The target is the CipC-like antibiotic response protein.

Target sequence: MGHDQSKQAHEAIYGDQPPHESSWTHELIGGAAGFAAMKAYEDHVRSTGQQVSHPLMKEMLAGFAAAEVDKLFETKGLDFLDREEAKRQAVQQAHAIAEEKYGPGGTFNG

Starting nanobody, numbered sequentially along its chain: QVQLVESGGGLVQAGGSLRLSCAASGSISNIYRMGWYRQAPGKERELVAAIYSSGRTKYADSVKGRFTISRDNAKNTVYLQMNSLKPEDTAVYYCNFVLRLSSGIYGRYEKYWGKGTPVTVSS

All structures and binding outcomes here are computed predictions, not measurements.

Binder Arg100 lies against target Thr25 and forms a salt bridge with Glu27, while binder Tyr109 rests on target Phe80 and Leu81. Does R100E/Y109I impair binding?

Prediction: Yes, severely. No reliable pose emerges. A carboxylate probably repels target Glu27, though losing the aromatic ring at 109 may also contribute. The starting nanobody remains the template, the design on which edits are made.

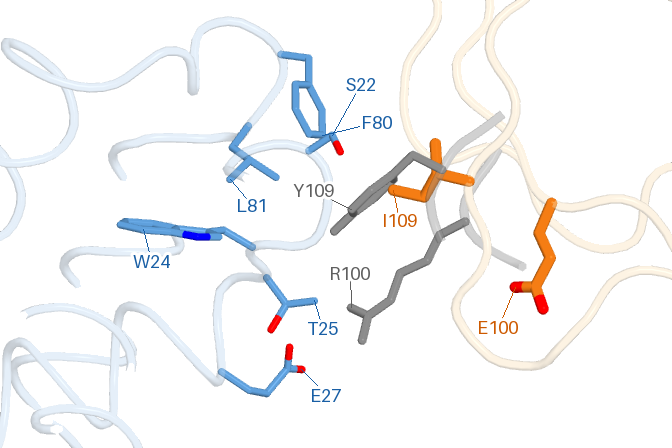
R100E/Y109I overlaid on the template pose, with old side chains gray, new ones orange, and target residues, including Glu27 and Phe80, blue. Only one of the repeated predictions is pictured each time, with dashes for its possible hydrogen bonds; only those that persist from model to model count as bonds in the text.

Binder Tyr52 hydrogen-bonds to the target backbone at Phe80 and Leu81, and binder Ile105 touches target Met1, Glu27 and Leu28. After Y52D/I105E, does the nanobody bind more or less avidly?

Prediction: Far less avidly, it seems, with no trustworthy placement. Both edits put negative charge near acidic target residues, Asp82 and Glu27, which plausibly repel it.

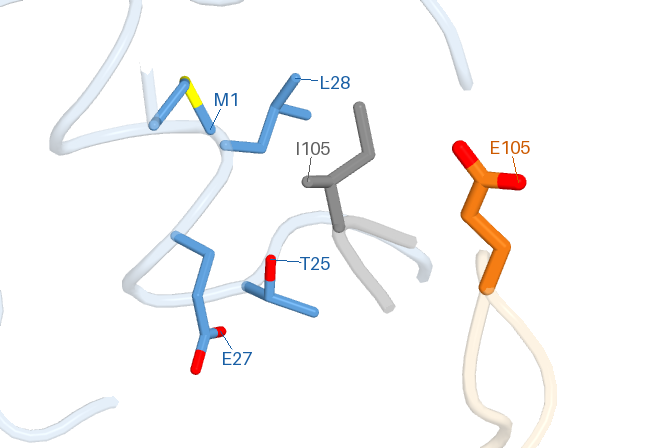
I105E overlaid on the template pose near target Met1, Glu27 and Leu28.

Binder Tyr32 contacts target His26 and Phe80 through Asp82, Tyr106 meets target Pro19 and Leu28, and Tyr109 covers target Phe80 and Leu81. Suppose Y32A/Y106F/Y109R were present. Would this be a poorer binder?

Prediction: Yes, a much poorer one, whose pose is uncertain. Removing two rings from the same hydrophobic patch is a likely cause, but the edits cannot be judged separately.

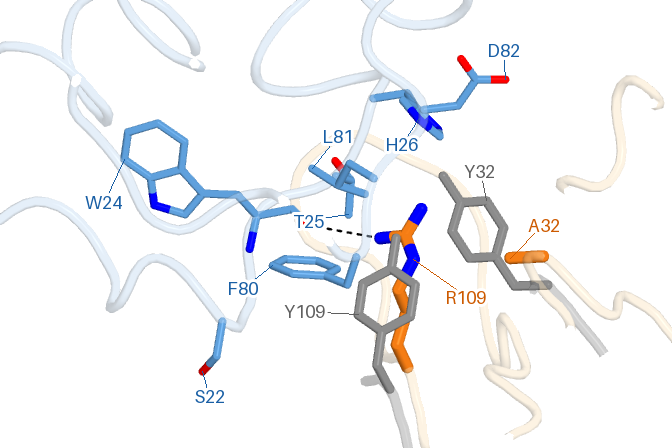
Y32A/Y109R beside target His26, Phe80 and Leu81.

Binder Tyr52 and Tyr109 both engage target Phe80 and Leu81. Does Y52L/Y109F impair binding?

Prediction: Yes, greatly, and the complex cannot be modelled with confidence. Leucine is hydrophobic but lacks a flat aromatic face, so shape may matter at 52, although this round does not isolate it.

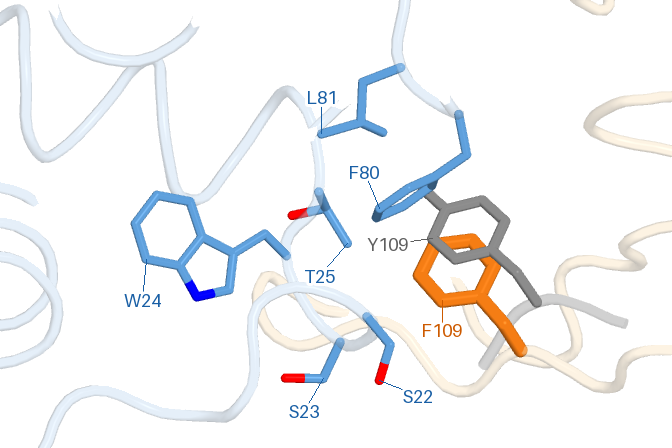
Y109F near target Thr25, Phe80 and Leu81.

Binder Arg33 leans on target Phe80, Tyr52 lies against target Leu81 and Asp82, and Gly104 just grazes target Thr25 and Glu27. After R33S/Y52N/G104R, is binding more or less avid?

Prediction: Much less avid, it seems. No dependable pose is found. The shorter side chains may surrender packing, or arginine may crowd the space around the former glycine.

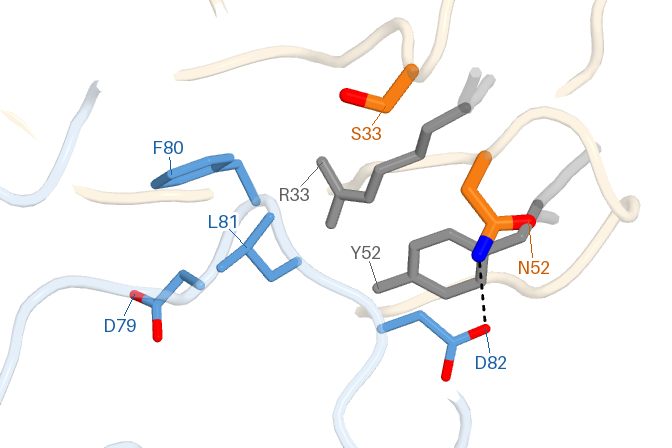
R33S/Y52N beside target Asp79 through Asp82.

Suppose Y52S/Y109E replaced the two binder tyrosines that flank target Leu81. Would the nanobody become a poorer binder?

Prediction: Yes, far poorer, with no clear docking position. Serine covers little surface, and glutamate is costly to bury, so neither seems suited to this hydrophobic patch.

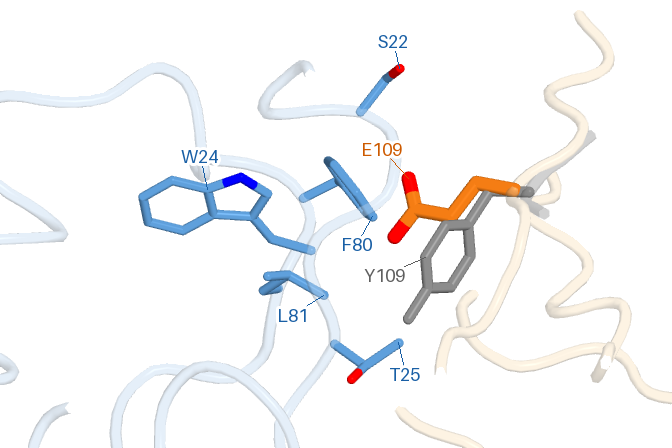
Y109E overlaid on the template pose near target Thr25, Phe80 and Leu81.

Binder Tyr106 sits against target Pro19 and Leu28, and Tyr109 against target Phe80 and Leu81. Does Y106P/Y109M weaken binding?

Prediction: Yes, binding is weakened. Pro106 touches only target Ser23, while Met109 meets target Thr25 and Phe80 and makes a backbone hydrogen bond with Ser22. Binder Lys111 gains a salt bridge to target Glu21, but binder Arg100 and Ile105 lose contacts with target Thr25. Proline may both sacrifice packing and bend the CDR3 loop.

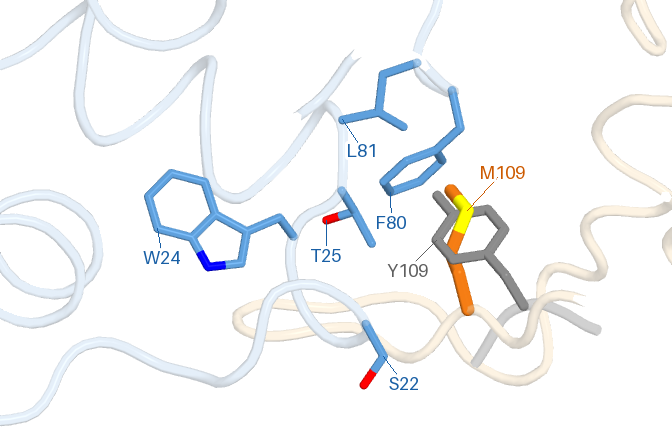
Y109M near target Ser22, Thr25 and Phe80.

Binder Tyr52 bonds to the backbone of target Phe80, a residue that binder Tyr109 and Lys111 also touch. After Y52F/Y109D/K111H, does the nanobody bind more or less avidly?

Prediction: Far less avidly, it seems, and its placement is unresolved. Aspartate against a hydrophobic ring is the likeliest chemical mismatch, though three simultaneous edits leave the blame uncertain.

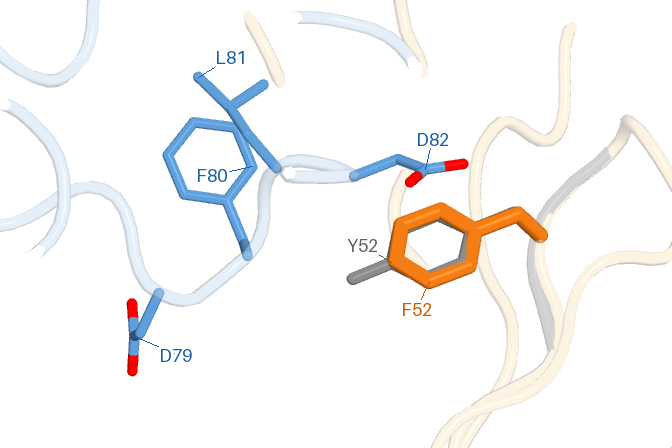
Y52F overlaid on the template pose beside target Asp79 through Asp82.

Binder Gly107 shares a backbone hydrogen bond with target Ser23, while Tyr109 rests on target Phe80 and Leu81. Suppose G107Y/Y109S were present. Would binding be poorer?

Prediction: Yes, much poorer, without a credible pose. Tyrosine may be too bulky where the backbones approach each other, and serine probably leaves target Phe80 uncovered.

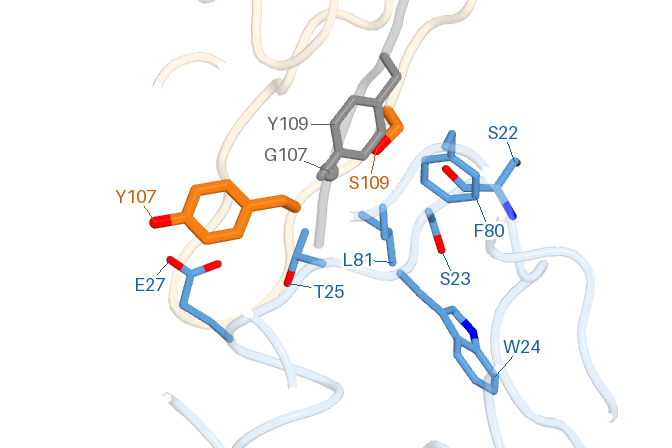
G107Y/Y109S near target Ser23, Thr25 and Phe80.

Binder Tyr52 contacts target Phe80 through Asp82, and Gly107 pairs with the backbone of target Ser23. Does Y52Q/G107D impair binding?

Prediction: Yes, sharply, and no convincing complex appears. Flexible glutamine may be a poor substitute for a ring, while aspartate may force charge into a tight space. The template is still the starting nanobody.

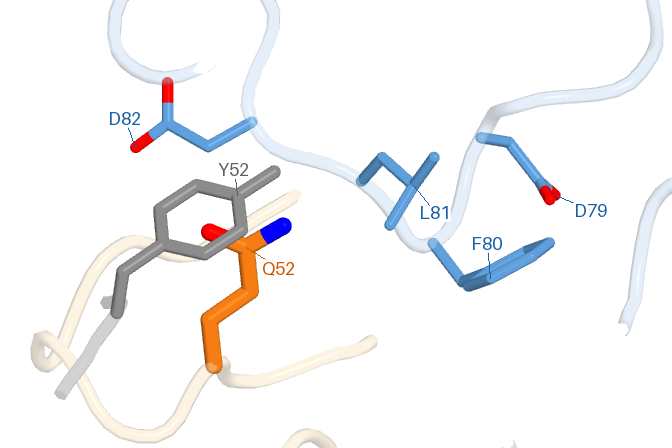
Y52Q beside target Phe80, Leu81 and Asp82.

Binder Arg56 forms a salt bridge with target Asp82 and touches Glu84, while binder Tyr106 meets target Pro19 and Leu28. After R56N/Y106F, is the target bound more or less avidly?

Prediction: More avidly, it seems. Binder Asn56 and Ser54 now both hydrogen-bond to target Asp82, Phe106 keeps the old ring's partners, and Tyr109 gains a bond to the backbone of target Trp24. Some packing is lost, including binder Lys111 against target Phe80. Short neutral donors may suit the aspartate, and phenylalanine its nonpolar neighbours, but neither edit earns sole credit. Both enter the template.

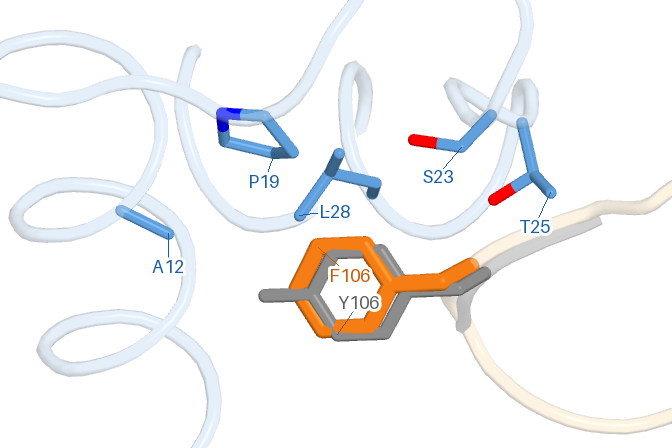
Y106F among target Ala12, Pro19 and Leu28.

Binder Ser54 hydrogen-bonds to target Asp82, and Arg100 engages target Thr25 and Glu27. Suppose S54N/R100K were present. Would this be a poorer binder?

Prediction: Yes, a poorer one. Yet Asn54 keeps the hydrogen bond, and Lys100 keeps both the packing and the salt bridge. Binder Tyr52 slips off target Phe80 while other packing returns, so the contacts do not explain the decline.

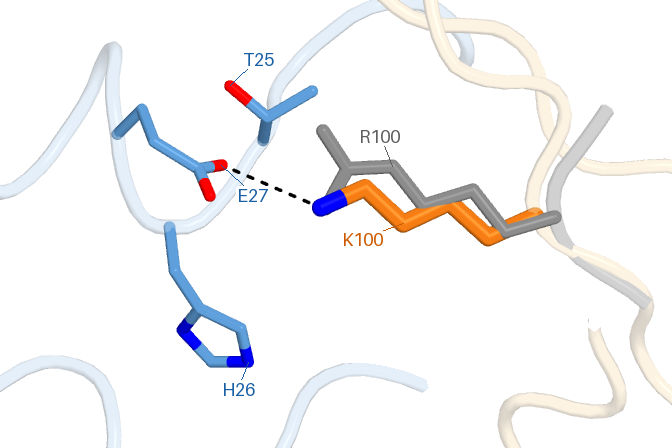
R100K beside target Thr25, His26 and Glu27.

Binder Tyr52 lies along target Phe80 through Asp82, bonding to the Leu81 backbone. Binder Ile105 touches target Leu28 and bonds through its own backbone to target Thr25. Does Y52F/I105W impair binding?

Prediction: No, it improves binding. Trp105 spreads across target Met1, Gln5, Gln8, Ala9 and Leu28 while its backbone holds Thr25, and binder Phe106 gains target Ser23 and Trp24. Phe52 loses the hydrogen bond but stays against target Leu81 and Asp82. The broad indole plausibly drives the gain, though it is not tested alone. The template takes both edits.

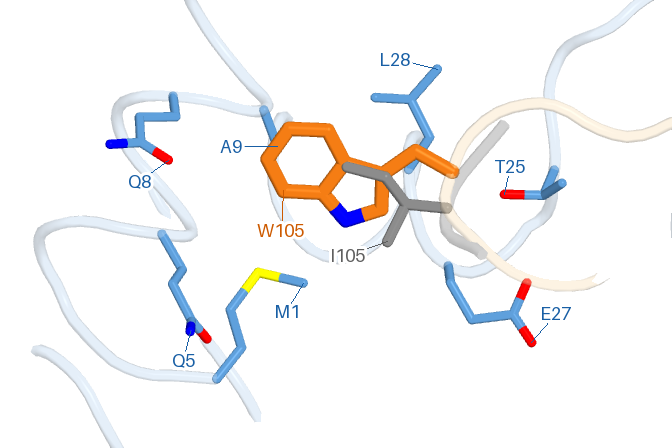
I105W among target Met1, Gln5, Gln8, Ala9 and Leu28.

Binder Tyr32 hydrogen-bonds to target His26 and Asp82, Gly107 to target Ser23, and Tyr109 to target Trp24 while resting on Phe80. After Y32H/G107A/Y109F, is binding more or less avid?

Prediction: More avid, it seems. His32 bonds to the backbone of target Phe80 and touches Leu81, Ala107 preserves the backbone bond, and Phe109 nestles against target Ser23, Thr25 and Phe80. Binder Arg33 trades its packing for a bond to the backbone of target Asp79, and Phe106 reaches target Ala12. The loops may simply fit better together, with the hydroxyl at 109 apparently dispensable. All three edits are carried forward.

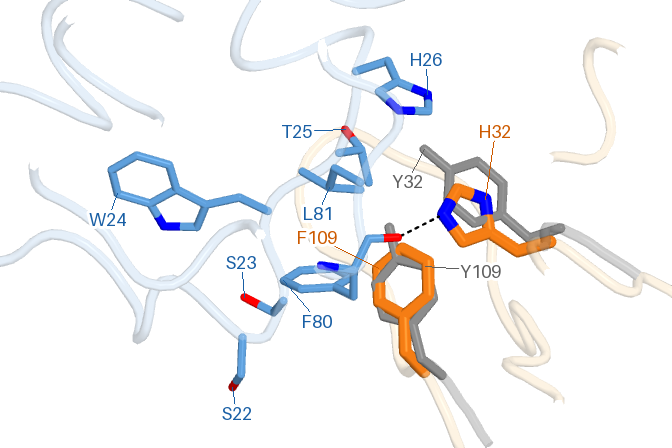
Y32H/Y109F near target Ser23, Thr25, His26 and Phe80.

Binder Phe106 sits among target Ala12, Pro19, Trp24 and Leu28, and Phe109 against target Ser23, Thr25 and Phe80. Suppose F106Y/F109H were present. Would the nanobody become a poorer binder?

Prediction: Yes, a far poorer one. Tyr106 gains target Ser23 but loses Ala12 and Trp24. His109 bonds to the backbone of target Ser22 but packs only against Phe80, and binder Trp105 leaves target Gln5. More polar rings probably settle less well onto these surfaces.

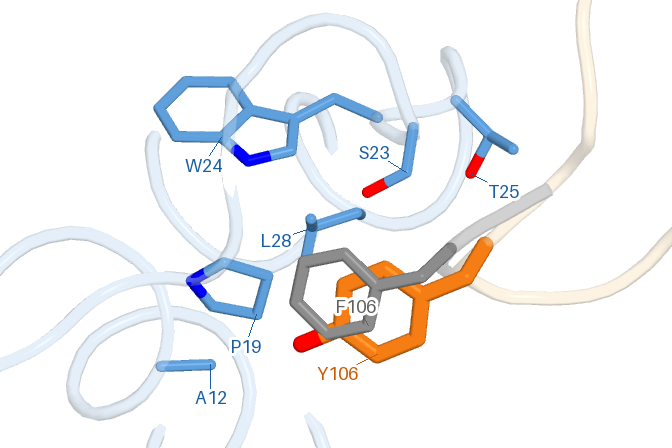
F106Y among target Ala12, Pro19, Trp24 and Leu28.

Binder Arg100 pairs with target Glu27, Phe106 occupies the patch around target Pro19 and Leu28, and Phe109 adjoins target Phe80. Does R100Y/F106W/F109L impair binding?

Prediction: Yes, heavily, leaving no reliable pose. Tyrosine cannot form the salt bridge, tryptophan may overfill its site, and leucine offers no aromatic face. Any of these could be responsible.

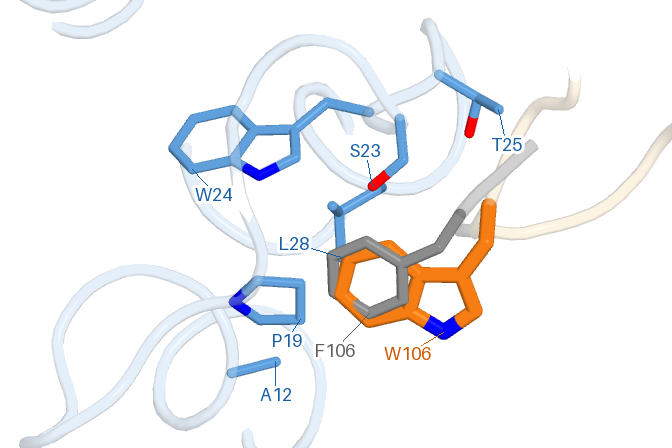
F106W near target Ala12, Pro19, Trp24 and Leu28.

Binder Phe52 touches target Leu81 and Asp82, Arg100 holds target Thr25 and Glu27, and Phe106 meets target Ala12, Pro19, Trp24 and Leu28. After F52W/R100Y/F106W, is binding more or less avid?

Prediction: Much less avid, it seems, with the pose again uncertain. Sharing R100Y/F106W with the previous round points to lost charge or excess bulk, although Trp52 could add crowding of its own.

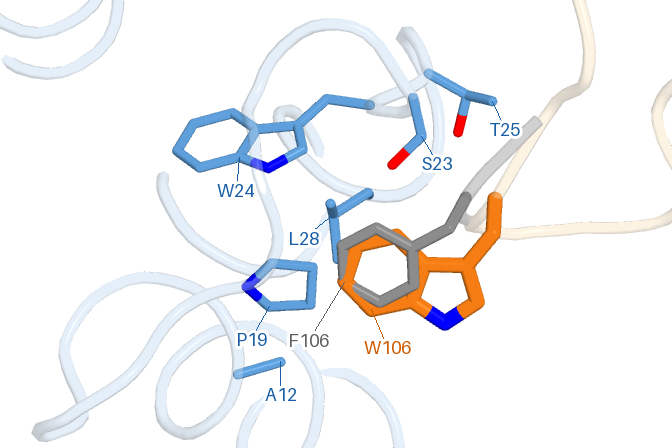
F106W beside target Pro19, Ser23, Trp24 and Leu28.

The best design is the template from round 14, carrying Y32H/Y52F/R56N/I105W/Y106F/G107A/Y109F. It is predicted to bind far better than the starting nanobody, through a confidently modelled interface.

Final sequence: QVQLVESGGGLVQAGGSLRLSCAASGSISNIHRMGWYRQAPGKERELVAAIFSSGNTKYADSVKGRFTISRDNAKNTVYLQMNSLKPEDTAVYYCNFVLRLSSGWFARFEKYWGKGTPVTVSS

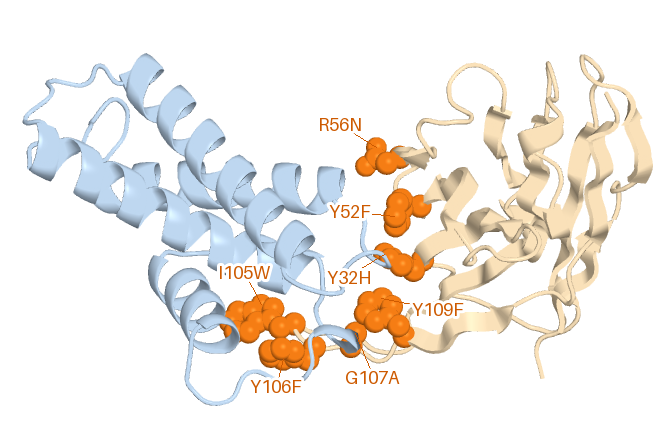
The whole final complex, with the target pale blue, the binder pale orange, and side chains that differ from the start as orange spheres.

What, then, does this target want from a binder? The predictions favor an aromatic CDR3, with Trp105 reaching the target helix at Gln5, Gln8 and Ala9, Phe106 among target Ala12, Pro19, Trp24 and Leu28, and Phe109 against target Thr25 and Phe80. They also favor Arg100 opposite target Glu27, and a small residue at 107 whose backbone can pair with target Ser23. Along target Asp79 through Asp82, they favor a phenyl ring at binder position 52, His32 and Arg33 bonding to the target backbone, and the short donors Ser54 and Asn56 meeting target Asp82.

The predictions disfavor acidic residues at these interface positions, nonaromatic replacements at 52 or 109, loss of the charge at 100, and proline or tryptophan at 106. Because every round combines edits, these preferences are best supported as combinations: Y52F, Y106F and Y109F each appear in both a predicted loss and a predicted gain.